# Antibody substitutions against a DUF72 protein from Saccharolobus solfataricus

An aspartate sits beside an arginine in a loop of the target, a DUF72 domain-containing protein from Saccharolobus solfataricus. This loop and a nearby helix bearing a tyrosine and several charged residues form the site for an antibody Fv. All structures and binding outcomes here are computational predictions, not experimental measurements.

Target sequence: MQLYLNKTGVVQSYIYYHLYQKNEIPILTFKRKSENEKRVFKFAEVLKNKMAVEFRDPEWYLRPFNVSCTVVSIDSPIGTYIIKSNDYIYLRLHGRDVWYSYNYSEGELRELAYKIVSLNPKYVYVFFNNNHWMLENARHMLKILTEES

Starting Fv: VH: DVQLQESGPSLVKPSQTLSLTCSVTGDSKSNRRKSWIRKFPGNRLEYMGYVLLGGRKFYNPSLKSRISITRDTSKNQYYLDLNSVTTEDTATYYCANHEFEYWGQGTLVTVSA VL: DIVLTQSPATLSVTPGNSVSLSCRASQSVGLMLHWYQQKSHESPRLLIKYAKTRASGIPSRFRGRGRGTRFRLSINSVETEDFGMYFCQQSFFDPYTFGGGTKLEIK

Numbering is sequential along each chain and follows no antibody scheme. Initially, the heavy-chain loops lie near target Asp97 and the light-chain loops near target Tyr114. Each trial modifies the parent sequence, the best design so far, and is compared with it.

## Light-chain M32G

Light-chain M32G, in CDR-L1, scores far below the parent sequence. Met32 rests against target Tyr114 and Lys115, whereas the glycine variant cannot be placed reliably. Losing a flexible, nonpolar side chain probably leaves this helix face poorly covered.

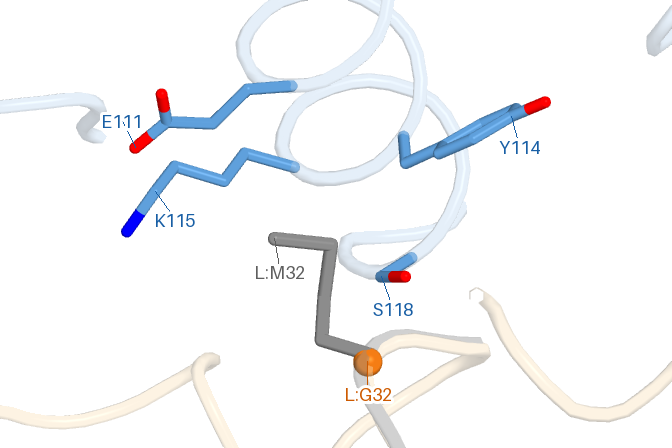
Light-chain M32G is laid onto the earlier pose near target Tyr114 and Lys115, with the old side chain gray, the new residue orange and target residues blue. Only one of the repeated predictions is pictured each time, with dashes for its possible hydrogen bonds; a bond that most other predictions lack is treated as absent in the text.

## Heavy-chain L53S and light-chain M32A

With heavy-chain L53S and light-chain M32A, predicted affinity falls sharply. In the parent sequence, the CDR-H2 backbone at Leu53 hydrogen-bonds to target Asp97; the variant has no dependable pose. Serine retains that backbone, so shortening Met32 again is a plausible cause, although the substitutions are not separated.

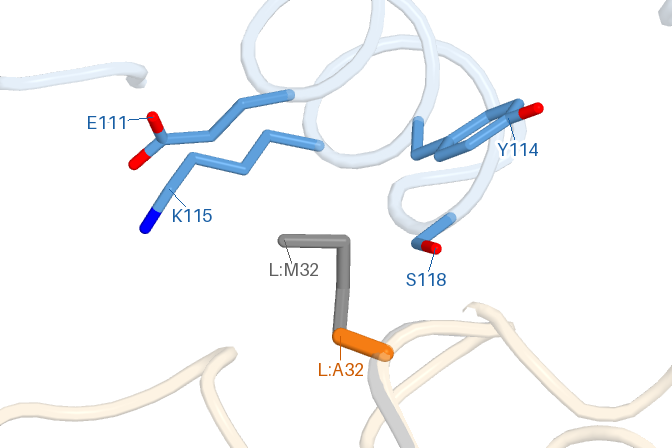
Light-chain M32A is laid onto the earlier pose beside target Tyr114 and Lys115.

## Light-chain L31D/S91W

Light-chain L31D/S91W leaves predicted affinity essentially unchanged. In CDR-L1, Asp31 trades a backbone hydrogen bond to target Ser118 for a salt bridge with target Arg110, but approaches the like-charged Glu148. In CDR-L3, Ser91 grazes target Lys115, while Trp91 lies against target Gly107. The pose shifts, and light-chain Met32 and Tyr50 lose contact with target Lys115 and Tyr114, respectively. Gains and losses appear to cancel, and the parent sequence stays.

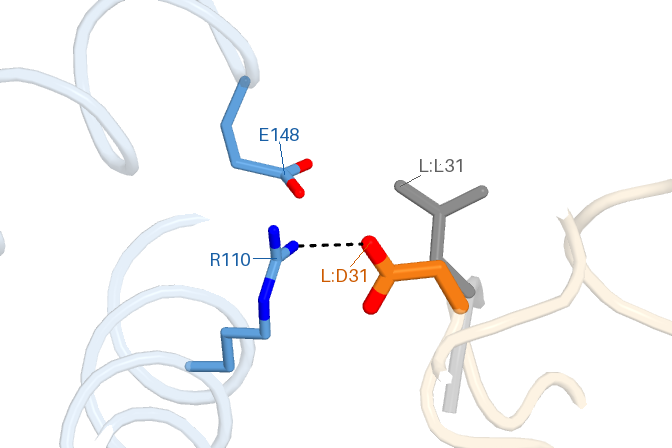
Light-chain L31D is shown near target Arg110 and Glu148, with the old binder laid onto the new pose.

## Heavy-chain R56L and light-chain F92Y

Heavy-chain R56L with light-chain F92Y is much less likely to bind, by the model. Arg56 in CDR-H2 forms a salt bridge with target Asp75 and hydrogen-bonds to target Ser76 and Thr80. Phe92 in CDR-L3 covers target Lys115, Ser118 and Leu119. No reliable pose emerges, and either the loss of arginine's polar contacts or the added hydroxyl could be responsible.

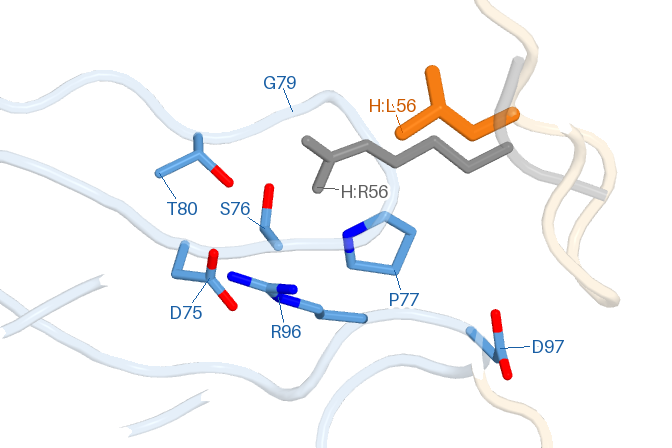
Heavy-chain R56L is shown with target Asp75, Ser76, Pro77 and Thr80.

## Heavy-chain R32N and light-chain V29Y

The predicted effect of heavy-chain R32N with light-chain V29Y is strongly negative. Arg32 in CDR-H1 pairs with target Glu108 and hydrogen-bonds to the backbone of target Asn103, while Val29 in CDR-L1 only brushes target Ser118. The variant's placement is uncertain. Asparagine lacks arginine's reach and charge, but the bulky tyrosine could also disturb its own loop.

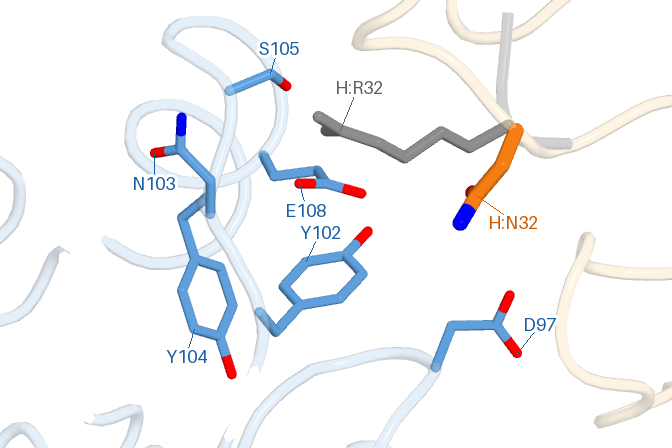
Heavy-chain R32N is laid onto the earlier pose near target Asn103 and Glu108.

## Heavy-chain G54Y/R56Y

Heavy-chain G54Y/R56Y, in CDR-H2, scores level with the parent sequence and is not retained. Tyr54 exchanges a backbone hydrogen bond to target Asp97 for contact with target Val98. Tyr56 gives up arginine's polar network and rests against target Ile78 and Gly79. Heavy-chain Arg71 gains a salt bridge to Asp97, which may help compensate. Arginine at position 56 thus appears replaceable.

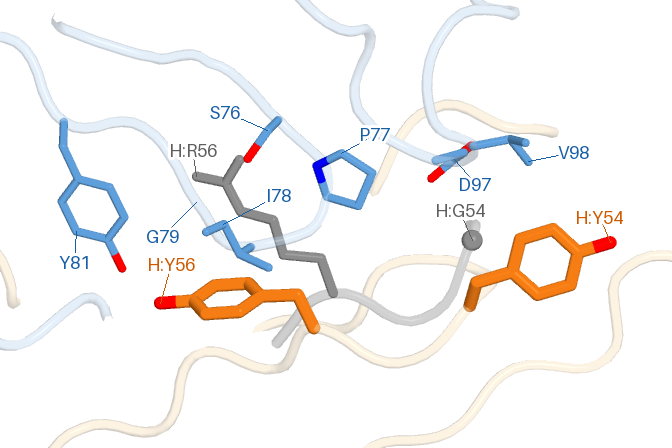
Heavy-chain G54Y/R56Y is shown with target Ile78, Gly79, Asp97 and Val98.

## Heavy-chain R56P and light-chain G30V

Predicted affinity rises with heavy-chain R56P and light-chain G30V, and both enter the parent sequence. Pro56 nestles against target Pro77 and Arg96, giving up arginine's polar bonds but removing a positive charge near Arg96. In CDR-L1, Gly30 skims target Ser118, whereas Val30 meets target Tyr114. As the pose shifts, light-chain Leu31 also reaches Tyr114, and heavy-chain Arg33 takes over the salt bridge to target Glu108 from Arg32. Better ring coverage and reduced repulsion may both contribute.

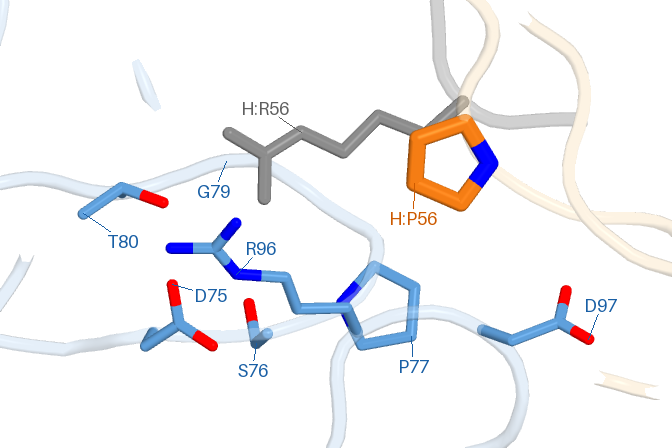
Heavy-chain R56P is shown with target Asp75, Pro77, Arg96 and Asp97.

## Heavy-chain P56G

Heavy-chain P56G has a neutral predicted effect, so proline stays. Glycine loses the contacts with target Pro77 and Arg96, but its backbone hydrogen-bonds to target Asp97. Proline's ring therefore seems unnecessary for the preceding gain.

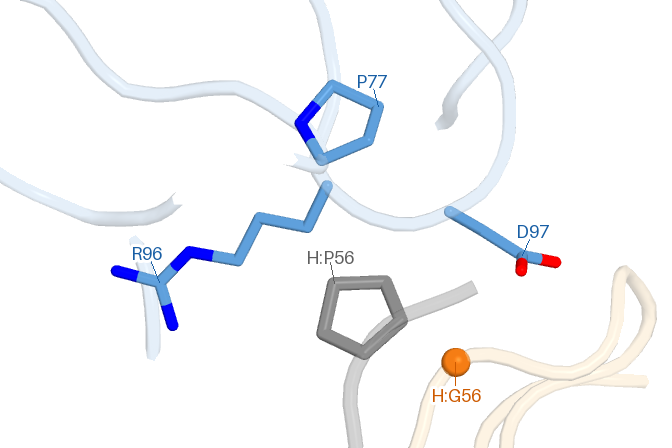
Heavy-chain P56G is shown beside target Pro77, Arg96 and Asp97.

## Heavy-chain E99Y

Heavy-chain E99Y, in CDR-H3, makes the design far less likely to bind, by the model. Glu99 hydrogen-bonds to the backbone of target Gly107, and the tyrosine variant has no convincing pose. Gly107 lies near the start of a helix, where free backbone NH groups suit a carboxylate, an interaction that tyrosine probably cannot reproduce.

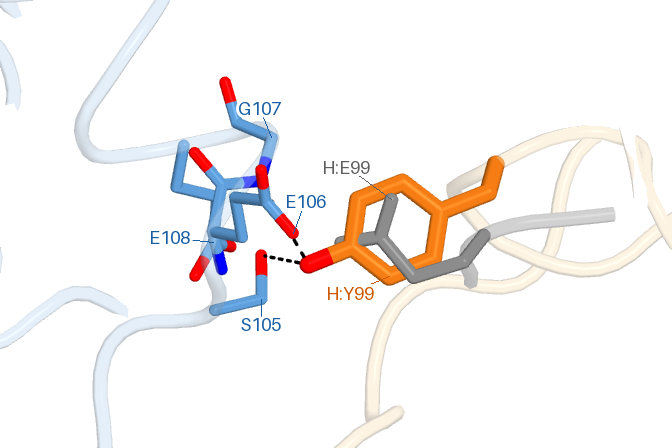
Heavy-chain E99Y is shown with target Ser105, Glu106, Gly107 and Glu108.

## Light-chain V30L

Light-chain V30L scores far below the parent sequence. Val30 sits against target Tyr114, but with leucine the model cannot settle on a pose. Both residues are nonpolar, so leucine's greater length or different branching may be the problem.

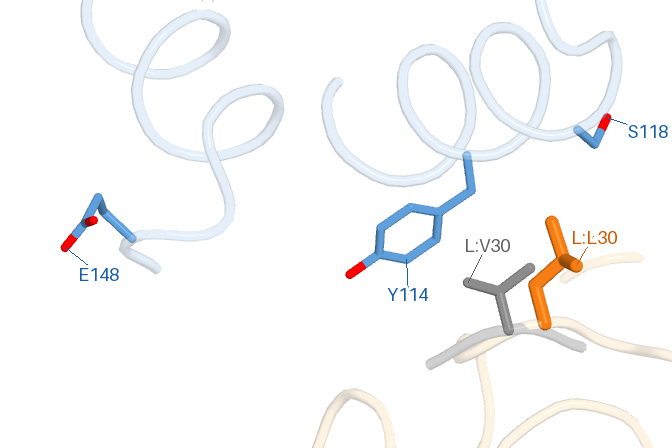
Light-chain V30L is shown near target Tyr114, Ser118 and Glu148.

## Heavy-chain L52N/E99G

Heavy-chain L52N/E99G lowers predicted affinity greatly. Leu52 in CDR-H2 lies against target Arg96 and Asp97, whereas Asn52 keeps only marginal contact with Asp97. Gly99 loses the hydrogen bond to target Gly107 and makes no lasting contact. Losing the carboxylate is consistent with the E99Y result, but reduced packing at position 52 may also matter.

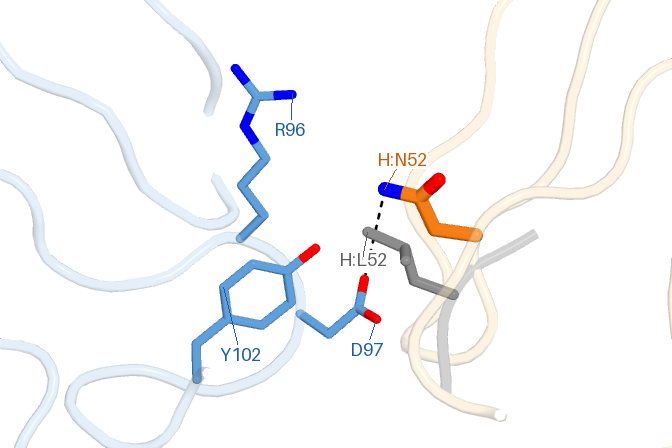
Heavy-chain L52N is shown with target Arg96, Asp97 and Tyr102.

## Heavy-chain G55Y and light-chain F92Y

Together, heavy-chain G55Y and light-chain F92Y have a large negative predicted effect. Gly55 in CDR-H2 offers a backbone hydrogen bond to target Asp97, and Phe92 now covers target Tyr114 and Lys115. The variant yields no trustworthy pose. Tyrosine may distort the glycine-rich loop, although F92Y, shared with an earlier steep fall, is also suspect.

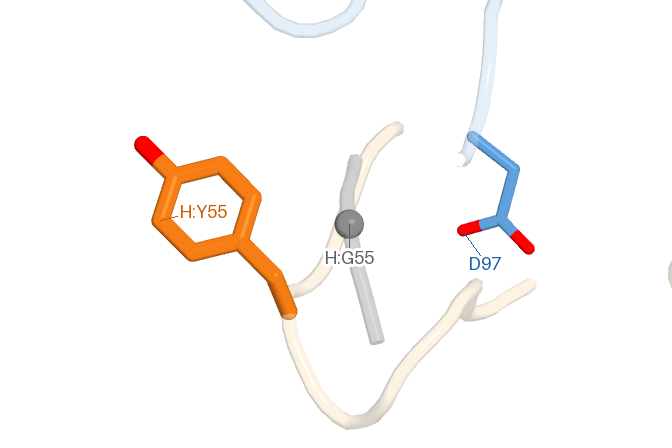
Heavy-chain G55Y is laid onto the earlier pose beside target Asp97.

## Light-chain L31M/Y50V

Light-chain L31M/Y50V scores far below the parent sequence. Leu31 contacts target Tyr114, while Tyr50 in CDR-L2 spans target Glu106, Gly107 and Arg110 and hydrogen-bonds to the Gly107 backbone. The variant's orientation is unresolved. Valine offers neither the ring nor the hydroxyl, making Y50V the likelier cause, though it is not tested alone.

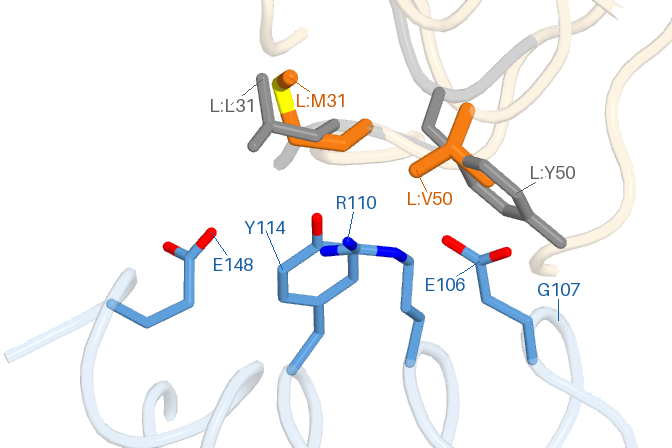
Light-chain L31M/Y50V is shown with target Glu106, Gly107, Arg110 and Tyr114.

## Heavy-chain R33Y/L53R

Predicted affinity falls with heavy-chain R33Y/L53R. In CDR-H1, Tyr33 removes a positive charge near target Arg96 but forfeits the salt bridge to target Glu108, only grazing that residue and target Tyr102. Arg53 loses the backbone hydrogen bond to target Asp97 and forms no salt bridge in return. Heavy-chain Gly55 also releases Asp97, suggesting a looser hold on this loop.

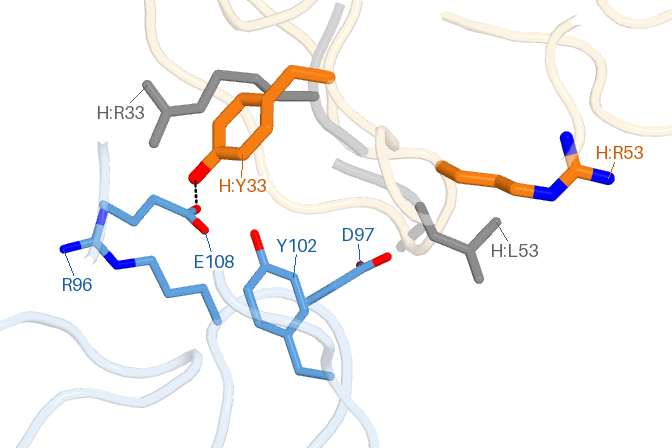
Heavy-chain R33Y/L53R is shown with target Arg96, Asp97, Tyr102 and Glu108.

## Heavy-chain E99H

With heavy-chain E99H, the design is much less likely to bind, by the model. The hydrogen bond from Glu99 to target Gly107 gives way to an uncertain pose. Histidine can form hydrogen bonds but, like tyrosine and glycine, lacks negative charge, which suggests that polarity alone is insufficient.

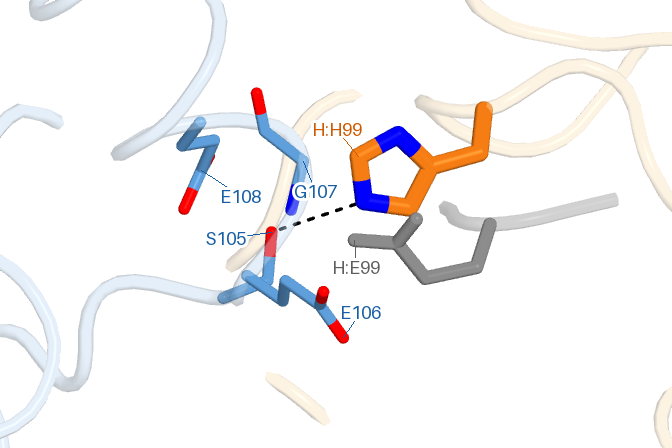
Heavy-chain E99H is shown with target Ser105, Glu106, Gly107 and Glu108.

## Light-chain F92L

Light-chain F92L scores above the parent sequence and is carried forward. Leucine keeps phenylalanine's contacts with target Tyr114 and Lys115 and adds target Glu111, so a smaller branched side chain may fit the helix better. Heavy-chain Asn31 gains contact with target Asp97. Meanwhile, heavy-chain Arg33 loses its salt bridge to target Glu108 and Gly55 its bond to Asp97, so neither interaction appears essential.

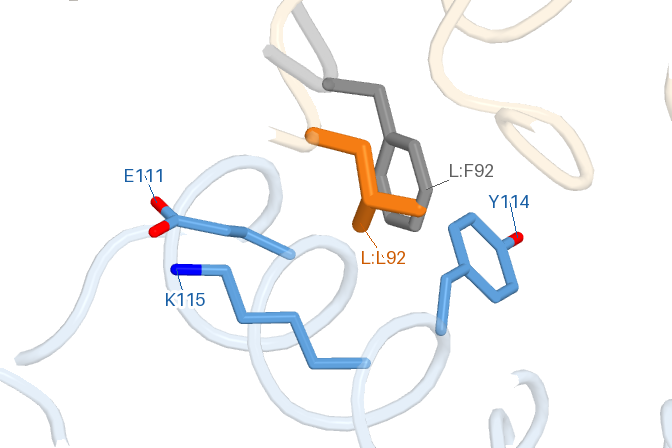
Light-chain F92L is shown with target Glu111, Tyr114 and Lys115.

## Light-chain L31K

Light-chain L31K makes little difference to predicted affinity, and leucine remains. Lysine preserves the contact with target Tyr114 and adds a salt bridge to target Glu148, while light-chain Leu92 loses target Glu111. That loss, or the cost of stripping water from the charges, may offset the new pairing.

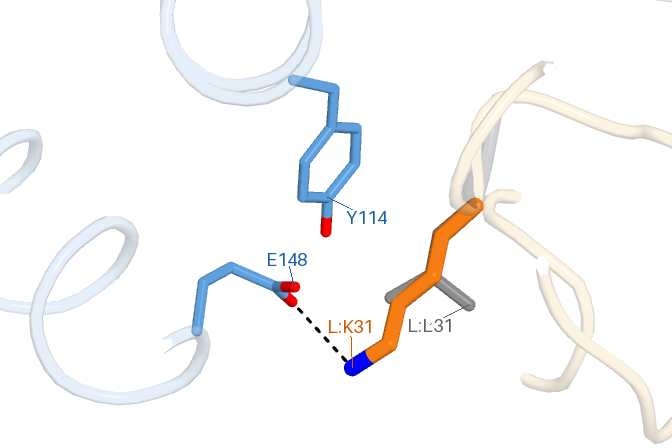
Light-chain L31K is shown with target Tyr114 and Glu148.

## The final design

The best design carries heavy-chain R56P and light-chain G30V/F92L. Its predicted affinity is far above that of the starting Fv, and its modelled interface is moderately confident.

Final Fv: VH: DVQLQESGPSLVKPSQTLSLTCSVTGDSKSNRRKSWIRKFPGNRLEYMGYVLLGGPKFYNPSLKSRISITRDTSKNQYYLDLNSVTTEDTATYYCANHEFEYWGQGTLVTVSA VL: DIVLTQSPATLSVTPGNSVSLSCRASQSVVLMLHWYQQKSHESPRLLIKYAKTRASGIPSRFRGRGRGTRFRLSINSVETEDFGMYFCQQSLFDPYTFGGGTKLEIK

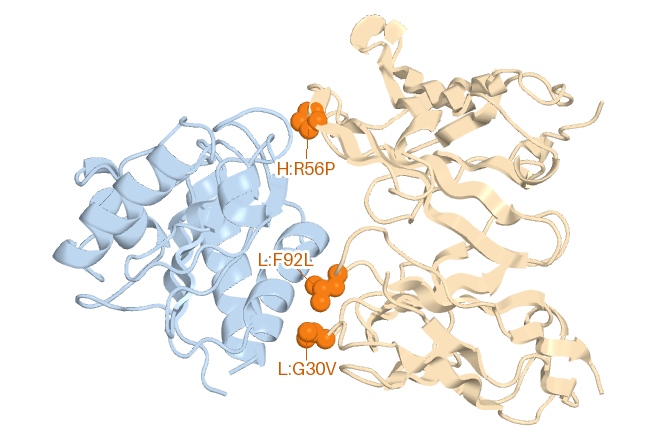
The final complex shows the target in pale blue, the binder in pale orange and side chains that differ from the start as orange spheres.

## What the target wants from a binder

The predictions favor closely fitted nonpolar side chains around target Tyr114: light-chain Val30, Met32 and Leu92, with leucine or lysine at light-chain 31. Size matters in both directions, since shortening Met32 to glycine and lengthening Val30 to leucine each carry a large predicted cost.

Near the start of the helix, they favor a carboxylate at heavy-chain 99, which hydrogen-bonds to target Ser105 and Gly107 in the final model. Light-chain Tyr50 beside Gly107 and heavy-chain Arg32 opposite target Glu108 also seem worth keeping, although each is replaced only in combination.

At target Asp97, the predictions favor backbone hydrogen bonds from heavy-chain Leu53 and Gly54, with Leu52 alongside, while heavy-chain 56 accepts proline or glycine. They argue against aromatic replacements for heavy-chain Glu99 and, less conclusively, tyrosine at light-chain 92. New salt bridges from light-chain 31 bring no predicted gain.